# A nanobody against a Fusarium HNH nuclease domain-containing protein

An acidic surface interspersed with aromatic and aliphatic side chains poses a double problem: a binder has to cover the nonpolar patches without stranding the charged groups beside them. The site on this Fusarium HNH nuclease domain-containing protein was such a surface, built largely from loops and helices. The binder was a 118-residue nanobody (VHH).

Target sequence: MATIDRASNSRSNPPSRTDMILAMNDPYMQQIIDGTKTYEFRKYSMAGIQRIWFYRTAPHSAITHICPVNQAATRNPGDEPLPEDGLGNKEYNEKHTDYQGYDYAYRINGVYEINAEGGKGITWAMMRDEHGMKIAPRGRVTVPESMVAQYRLEDQKKIL

Starting nanobody: QVQLQESGGGLVQPGGSLRLSCIASGRISSSMVLGWFRQVPGKERTFVSGITNFKDKTYYVNSVKGRFTISRDRAKNTVYLQMNSLKPEDTAVYYCAASPAPRELPYWGQGTQVTVSS

Predicted structure:
């Protein structure tokens, strides 16, 4: 039963339940790469997400990095504050006006560089043509299972 | 909340240099990235260089790395962009920016024209 279902999954490309694409502008992507930015702050919950695939915006226009994450921290009464040694963590804890509504904090537990297309990453053309994606990422987008299968975290270059 | 005043644009020949300045006033949080974006007519503003208020870390788009240097004078609340070895493709309006959070709109200056032409 389960083994038969493995073969049939190649006919549909369902979204991963554990992986999410997020668009990320520079310099924020560079801050993730150098370890200065230790948390990703969101206004919504991405419950169950274990990895974020960062679509680095123009001029890169590609998914360049995969980052494992913790389940979201929150900042409700009684919750632990974030360590304040990372960029924006103090402002998040203090509910600074620039962080209004960013109630979900995902700890970035590592940074893995995708080395596809000669170092360009997974380009929009590859997402469209090889994985059936219809719209280039502008916000959050689920990762197709075909991409998760092709680009295993352990096969990428860990840089943090 | 933050006001930005840039200066220092102009016309230079290829290979020349310019220095842009941006005076920031208002409350600058530790999470803010101060820096520069540029815009060519008909295109979106794109990141050029930034310096964090937290620990003064610098960031550059690859096309300017090694040619442009961002720096700041904390006492004067001023950010500088030293632009060397300028190329015609650097021609743009340069905007000083203060970027509070990744998905929040930056605070913008008025823009200063940089034109690199022989």
């Amino acid at each position: 039963m389960a083994t038969i279902d493995r073969a049939s999954n190649s006919r549909s490309n369902p979204p991963s339940r554990t992986d999410m694409i997020l668009a990320m502008n520079d310099p924020y992507m560079q801050q993730i790469i150098d370890g200065t930015k230790t948390y990703e702050f969101r206004k919504y919950s991405m419950a169950g997400i274990q990895r974020i695939w960062f679509y680095r915006t123009a001029p890169h226009s590609a998914i360049t990095h995969i980052c494992p994450v913790n389940q979201a921290a929150t900042r409700n009464p009684g919750d632990e504050p974030l360590p304040e040694d990372g960029l924006g963590n103090k402002e998040y804890n203090e509910k600074h006006t620039d962080y209004q509504g960013y109630d979900y904090a995902y700890r970035i537990n590592g940074v893995y560089e995708i080395n596809a297309e000669g170092g360009k990453g997974i380009t929009w053309a590859m997402m469209r043509d090889e994985h059936g994606m219809k719209i280039a990422p502008r916000g959050r987008v689920t990762v197709p299972e075909s991409m998760v299968a092709q680009y295993r975290l352990e096969d990428q270059k860990k840089i943090l | 909340q933050v006001q930005l005043q840039e200066s220092g644009g102009g016309l230079v020949q290829p290979g020349g240099s310019l220095r842009l300045s941006c005076i920031a006033s208002g409350r600058i949080s530790s999470s803010m990235v101060l820096g520069w974006f540029r815009q060519v007519p008909g295109k979106e503003r794109t990141f050029v260089s930034g310096i964090t208020n937290f620990k003064d870390k610098t960031y550059y788009v690859n096309s300017v790395k090694g040619r442009f240097t961002i720096s700041r004078d904390r006492a004067k609340n001023t950010v500088y962009l030293q632009m060397n070895s300028l190329k015609p493709e650097d021609t743009a309006v340069y905007y000083c920016a203060a970027s509070p959070a990744p998905r929040e709109l930056p605070y913008w200056g008025q823009g200063t024209q940089v034109t690199v032409s022989s």

All structures and binding effects here were computed, not measured, and may be mistaken. Residues are numbered sequentially along each chain, not by an antibody scheme. Each round altered the template, meaning the best design so far, and only an improvement replaced it.

At the start, CDR1 lay against the target's Glu91, His96 and Tyr99. CDR2 met the helix spanning Pro27 to Asp34, and CDR3 reached Arg42 and Tyr102.

## Round 1: M32Y

M32Y, in CDR1, scored above the starting design and became the template. The binder's Met32 had only grazed the target's Asp98, whereas tyrosine packed against it and formed a hydrogen bond. A phenolic hydroxyl is a good donor for a carboxylate, which probably explained the gain.

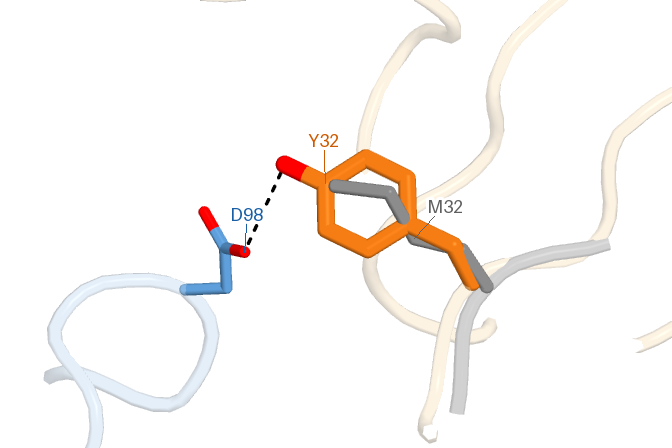
M32Y beside the target's Asp98, with the old side chain in gray, the new one in orange and target residues in blue. Throughout, dashed lines are the polar contacts of just the one model drawn; a bond that most other predictions lack is treated as absent in the text.

## Round 2: S29L and P100V

Together, S29L in CDR1 and P100V in CDR3 ranked lower than the template. Ser29 had rested on the target's Glu91 and His96, while leucine lay on His96 and Asp98. Valine only brushed the target's Tyr28 and Asp98, losing proline's packing on the latter. Binder Ser31 also left target Glu91, and binder Phe54 left Thr36. Neither change could be blamed alone.

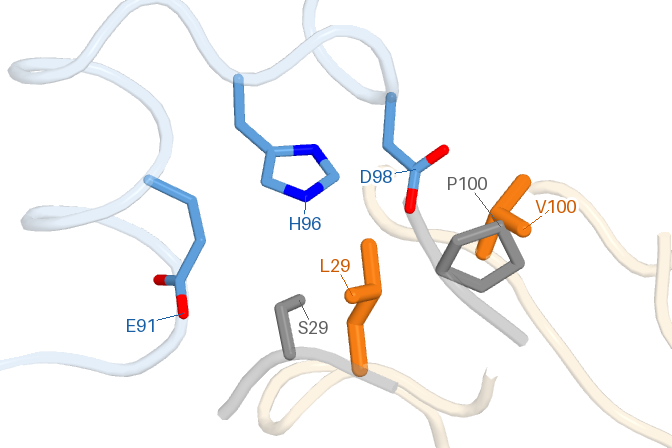
S29L and P100V with the target's Glu91, His96 and Asp98.

## Round 3: P100N

P100N was disfavored by the calculation. Asparagine packed on the target's Asp98 as proline had, and the binder's Arg103 gained contact with target Tyr28. The contacts did not explain the decline, although removing proline may have loosened CDR3.

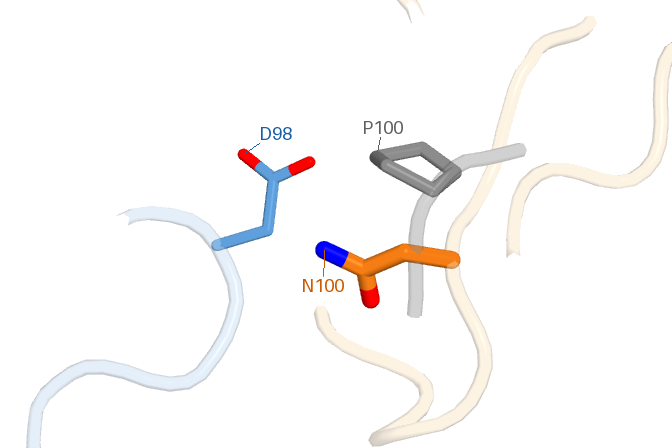
P100N next to the target's Asp98.

## Round 4: Y59F

Y59F, in CDR2, was predicted to destabilize the complex severely. The binder's Tyr59 had lain across the target's Pro27, Gln30, Gln31 and Asp34, with hydrogen bonds to Asp34 and Thr36. The variant could not be placed reliably on the target. Since phenylalanine lacks only the hydroxyl, that group appeared important for anchoring the binder.

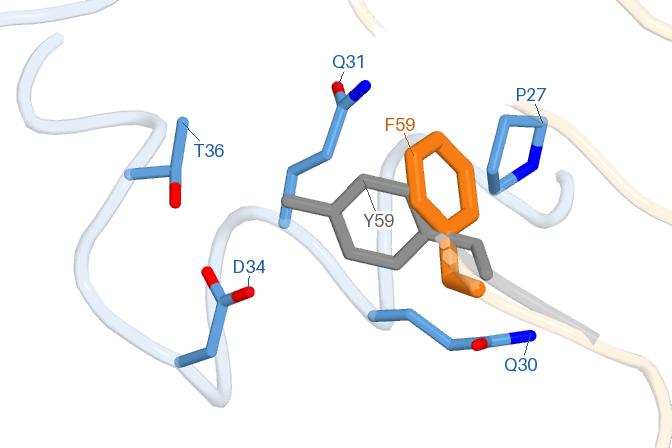
Y59F laid onto the earlier design's pose, with the target's Pro27, Gln30, Gln31, Asp34 and Thr36.

## Round 5: Y32F and S99N

The combination of Y32F and the CDR3 change S99N was expected to reduce affinity. Phe32 lost the hydrogen bond to the target's Asp98 and hardly reached it. Asn99 kept serine's hydrogen bond to target Tyr28 and added packing there, as did the binder's Val33. The missing hydroxyl was a plausible cause, consistent with round 1, but it was not isolated.

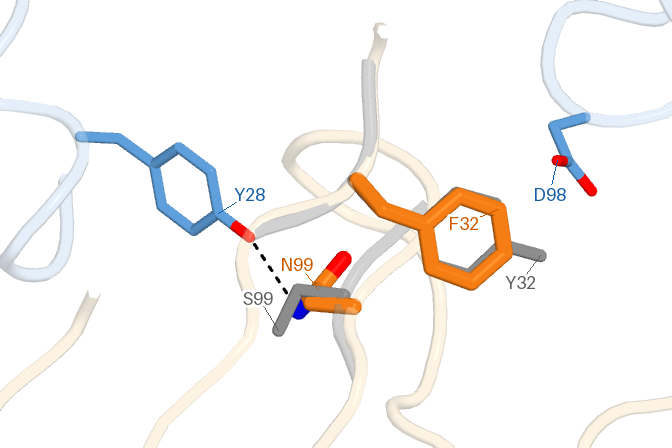
S99N and Y32F with the target's Tyr28 and Asp98.

## Round 6: R103Y

With R103Y in CDR3, the design scored below the template. Arginine had hydrogen-bonded to the backbone of the target's Ala23 and packed on Arg42, despite their like charges. Tyrosine instead packed on target Met24 and Tyr102 and bonded to the Phe41 backbone. Removing an apparent repulsion was not enough, perhaps because arginine's own contacts were worth more.

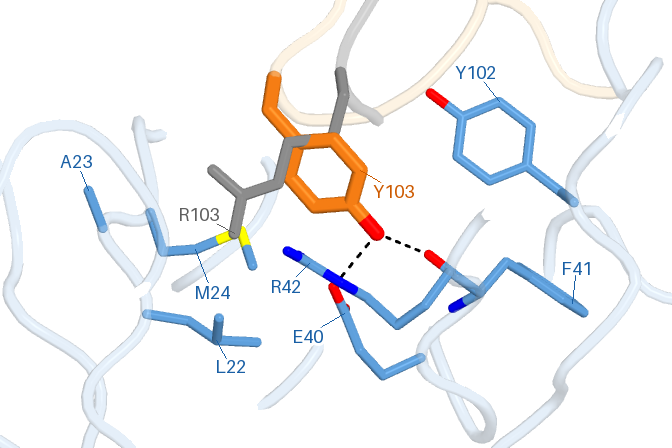
R103Y among target residues including Ala23, Met24, Phe41, Arg42 and Tyr102.

## Round 7: S29K

S29K ranked far lower than the template. Lysine kept serine's contact with the target's His96 but lost that with Glu91, and it formed no salt bridge despite the nearby acids. As with leucine in round 2, a longer side chain may have fitted poorly, though so small a shift in contacts hardly explained so large a drop.

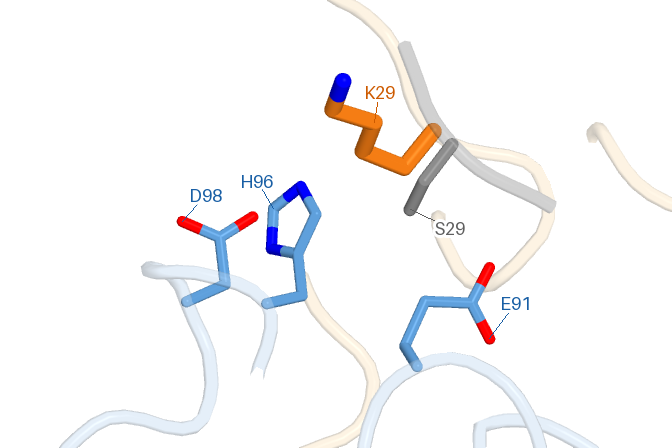
S29K near the target's Glu91, His96 and Asp98.

## Round 8: S31A

The calculation favored S31A, in CDR1, and it joined M32Y in the template. Alanine preserved the backbone hydrogen bond to the target's Glu91 and the packing on Glu91 and Tyr99. Elsewhere, binder Ser99 lost its bond to target Tyr28. No new contact accounted for the gain. Serine's hydroxyl had no target partner in the preceding template, so removing it may have avoided the cost of burying a polar group.

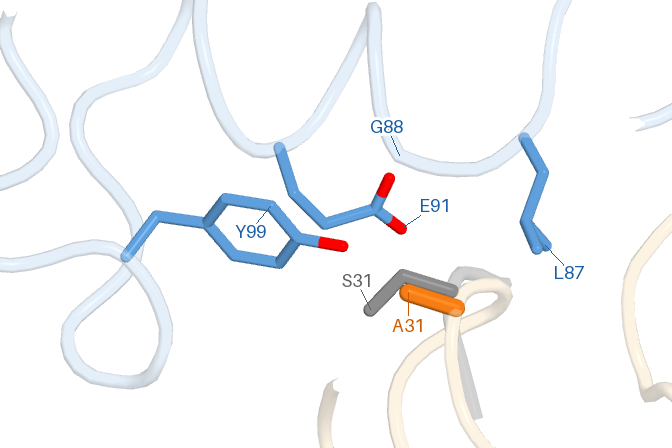
S31A with the target's Leu87, Gly88, Glu91 and Tyr99.

## Round 9: Y59F

Tried on the updated template, Y59F again scored far below it. Tyrosine had held the same packing along the target's helix and the same bonds to Asp34 and Thr36, and phenylalanine again left the binding pose uncertain. The repeat strengthened the case for the hydroxyl.

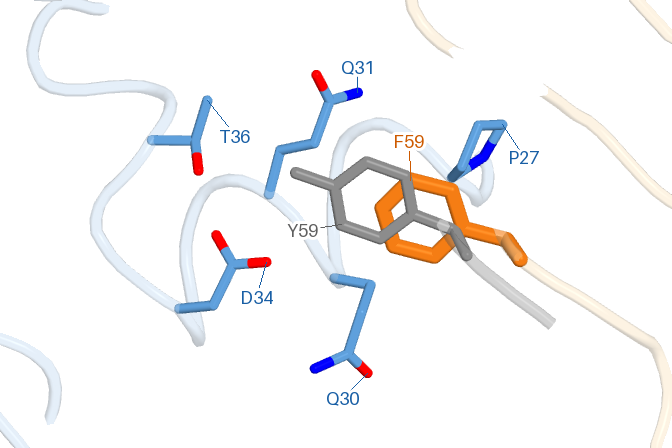
Y59F with the target's Pro27, Gln30, Gln31, Asp34 and Thr36.

## Round 10: V33T and E104D

V33T in CDR1 and E104D in CDR3 were jointly expected to enhance affinity, and both were carried forward. Valine had packed on the target's Pro27 and Tyr28. The similarly shaped threonine kept Pro27 and added a hydrogen bond to Gln31. Glu104 had bonded to target Tyr102, whereas the shorter aspartate formed a salt bridge with Arg42 and a backbone hydrogen bond to Asn25.

These new polar pairings apparently outweighed losses in CDR1, where Ser30 and Ala31 gave up their backbone bonds to target Glu91 and Ala31 left Tyr99. The credit could not be divided between the changes.

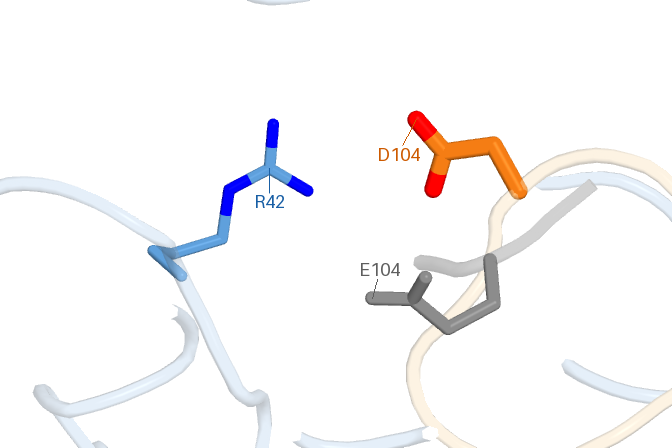
E104D and the target's Arg42, with the old binder laid onto the new pose.

## Round 11: A31I

A31I was predicted to destabilize the complex. Alanine had packed on the target's Glu91, but isoleucine found no consistent contact. Binder Tyr32 moved from target Asp98 to Leu87 and Gly88, binder Thr33 left Pro27, and binder Ser30 gained His96. The bulky, branched side chain seemed to have displaced CDR1.

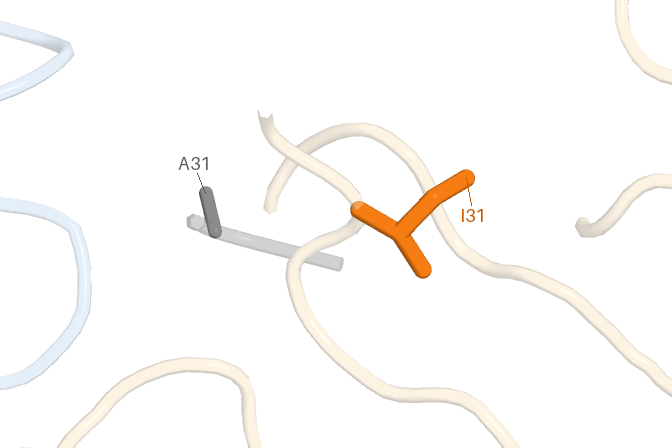
A31I, with the old binder laid onto the new pose and no target residue close enough to be drawn.

## Round 12: K55R

K55R, in CDR2, ranked about level with the template and was not kept. Lysine had scarcely reached the target's Asp85, while arginine hydrogen-bonded to its backbone. The CDR1 contacts lost in round 10 also returned. These additions brought no clear predicted benefit, and the contacts did not show why.

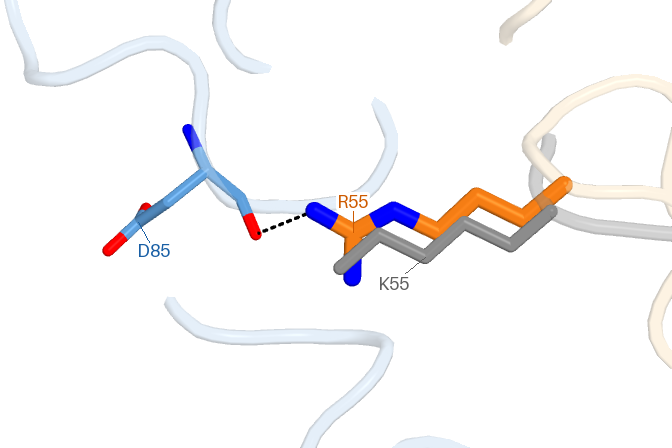
K55R beside the target's Asp85.

## Round 13: S30A and Y59T

The pair S30A and Y59T was strongly disfavored by the calculation. Ala30, in CDR1, lost serine's hydrogen bond to the target's Glu91. Thr59 still bonded to target Asp34 and packed on Gln30, but no longer met Pro27, Gln31 or Thr36. The binder's Phe54, Tyr60 and Pro100 also lost contacts, while Ser29 and Ala31 gained some. A hydroxyl without tyrosine's ring may have been insufficient, although S30A could have contributed too.

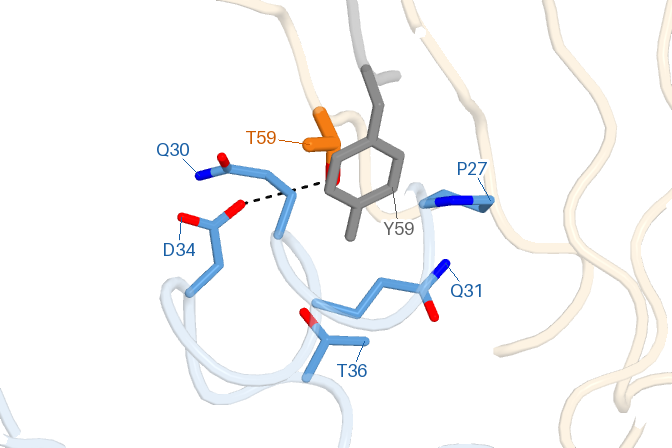
Y59T with the target's Pro27, Gln30, Gln31, Asp34 and Thr36.

## Round 14: P102G

P102G, in CDR3, was expected to leave affinity about the same, so proline stayed. It had packed on the target's aromatic Phe41, Tyr99 and Tyr102, which glycine only skimmed. Binder Thr33 also lost target Pro27. Gains elsewhere may have compensated: binder Ala31 recovered its Glu91 backbone bond and Tyr99 packing, and binder Lys57 formed a salt bridge with Asp34.

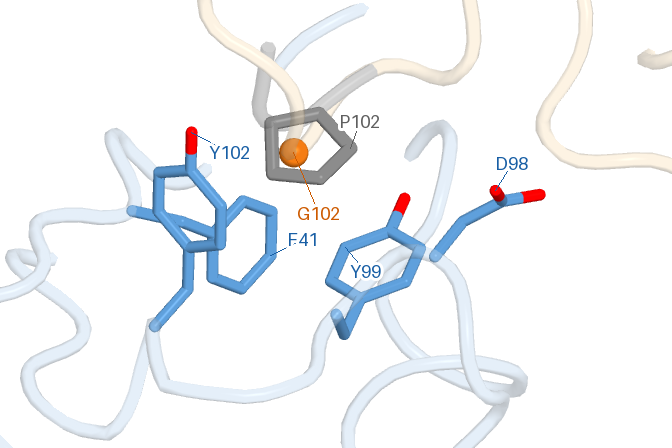
P102G with the target's Phe41, Asp98, Tyr99 and Tyr102.

## Round 15: T52S

The CDR2 change T52S scored much like the template and was set aside. Threonine had only grazed the target's Leu87, and serine was similarly marginal at Leu87 and Gln31. Binder Ser29 gained target His96, and binder Lys57 paired with Asp34. Binder Tyr59 lost its bond to target Thr36, suggesting that this bond alone was not essential.

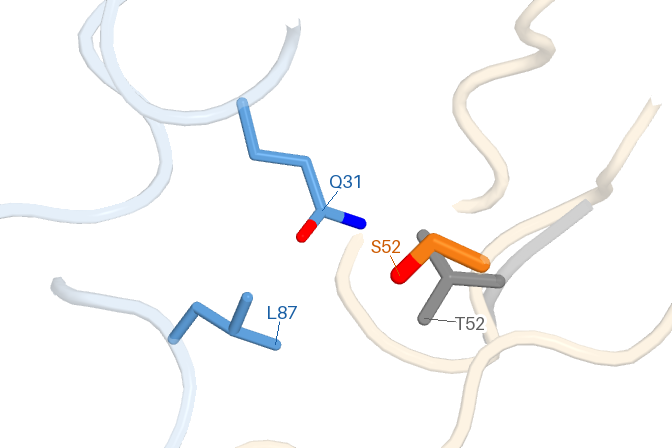
T52S near the target's Gln31 and Leu87.

## Round 16: F54H and Y59K

Combining F54H and Y59K in CDR2 was expected to reduce affinity sharply. Phe54 had covered the target's Thr36, Asp85, Gly86 and Leu87, while Tyr59 had spanned the helix. No dependable pose emerged for the variant. Losing tyrosine could have sufficed, given the earlier rounds, so the effect of histidine remained unknown.

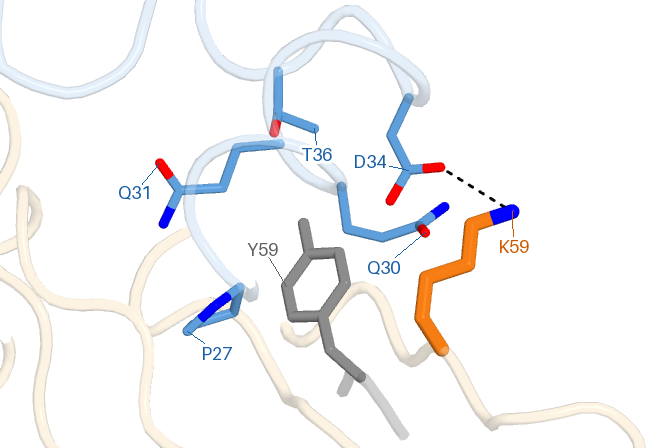
Y59K with the target's Pro27, Gln30, Gln31, Asp34 and Thr36.

## Round 17: P100N

On this later template, P100N ranked about the same and was not adopted. Asparagine kept proline's backbone hydrogen bond to the target's Tyr28 and exchanged packing on Asp98 for a hydrogen bond. Binder Ser30, Ala31 and Ser99 regained contacts with target Glu91, Tyr99 and Tyr28, respectively. The Asp98 bond, absent in round 3, may have offset the cost of losing proline.

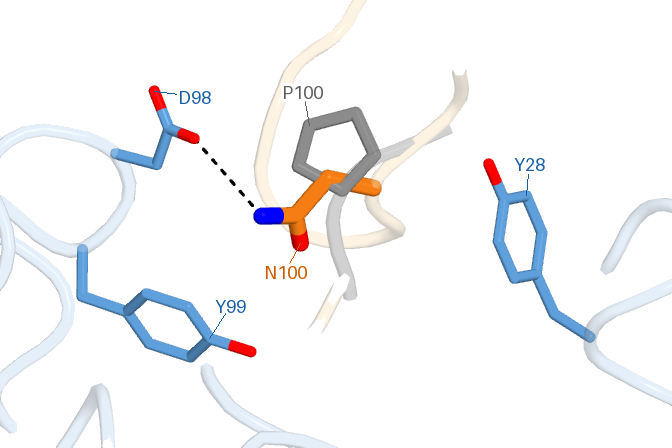
P100N with the target's Tyr28, Asp98 and Tyr99.

## The resulting design

The best design was the template from round 10, carrying S31A, M32Y, V33T and E104D. It ranked far higher than the start, and its interface was predicted with confidence.

Final nanobody: QVQLQESGGGLVQPGGSLRLSCIASGRISSAYTLGWFRQVPGKERTFVSGITNFKDKTYYVNSVKGRFTISRDRAKNTVYLQMNSLKPEDTAVYYCAASPAPRDLPYWGQGTQVTVSS

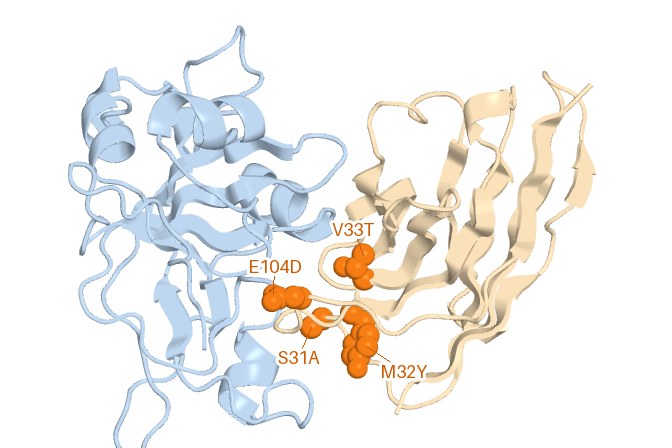
The whole final complex, with the target in pale blue, the binder in pale orange and side chains that differ from the start as orange spheres.

## What this target wants from a binder

The predictions favored tyrosine at two binder positions. Tyr59 laid its ring along the target's Pro27 to Asp34 helix and offered its hydroxyl to Asp34 and Thr36, and every design replacing it scored far lower. Tyr32 supplied packing and a hydrogen bond to target Asp98.

Near the target's Glu91, the calculation preferred small binder residues: serine at 29 and alanine at 31, flanking the hydrogen-bonding Ser30. Thr33 and Asp104 were favored as a pair, providing a hydrogen bond to target Gln31 and a salt bridge to Arg42. Binder Phe47 on target Asp26 and Pro27, and Phe54 on the Asp85 to Leu87 loop, added packing, though neither was tested alone. The substitutions tried at binder positions 52, 55 and 102 made little difference, and none improved on Pro100.

The predictions argued against removing either tyrosine's hydroxyl, putting long or bulky side chains at binder positions 29 and 31, and exchanging Arg103 for tyrosine. They also gave no support to adding lysine simply because the target surface was acidic.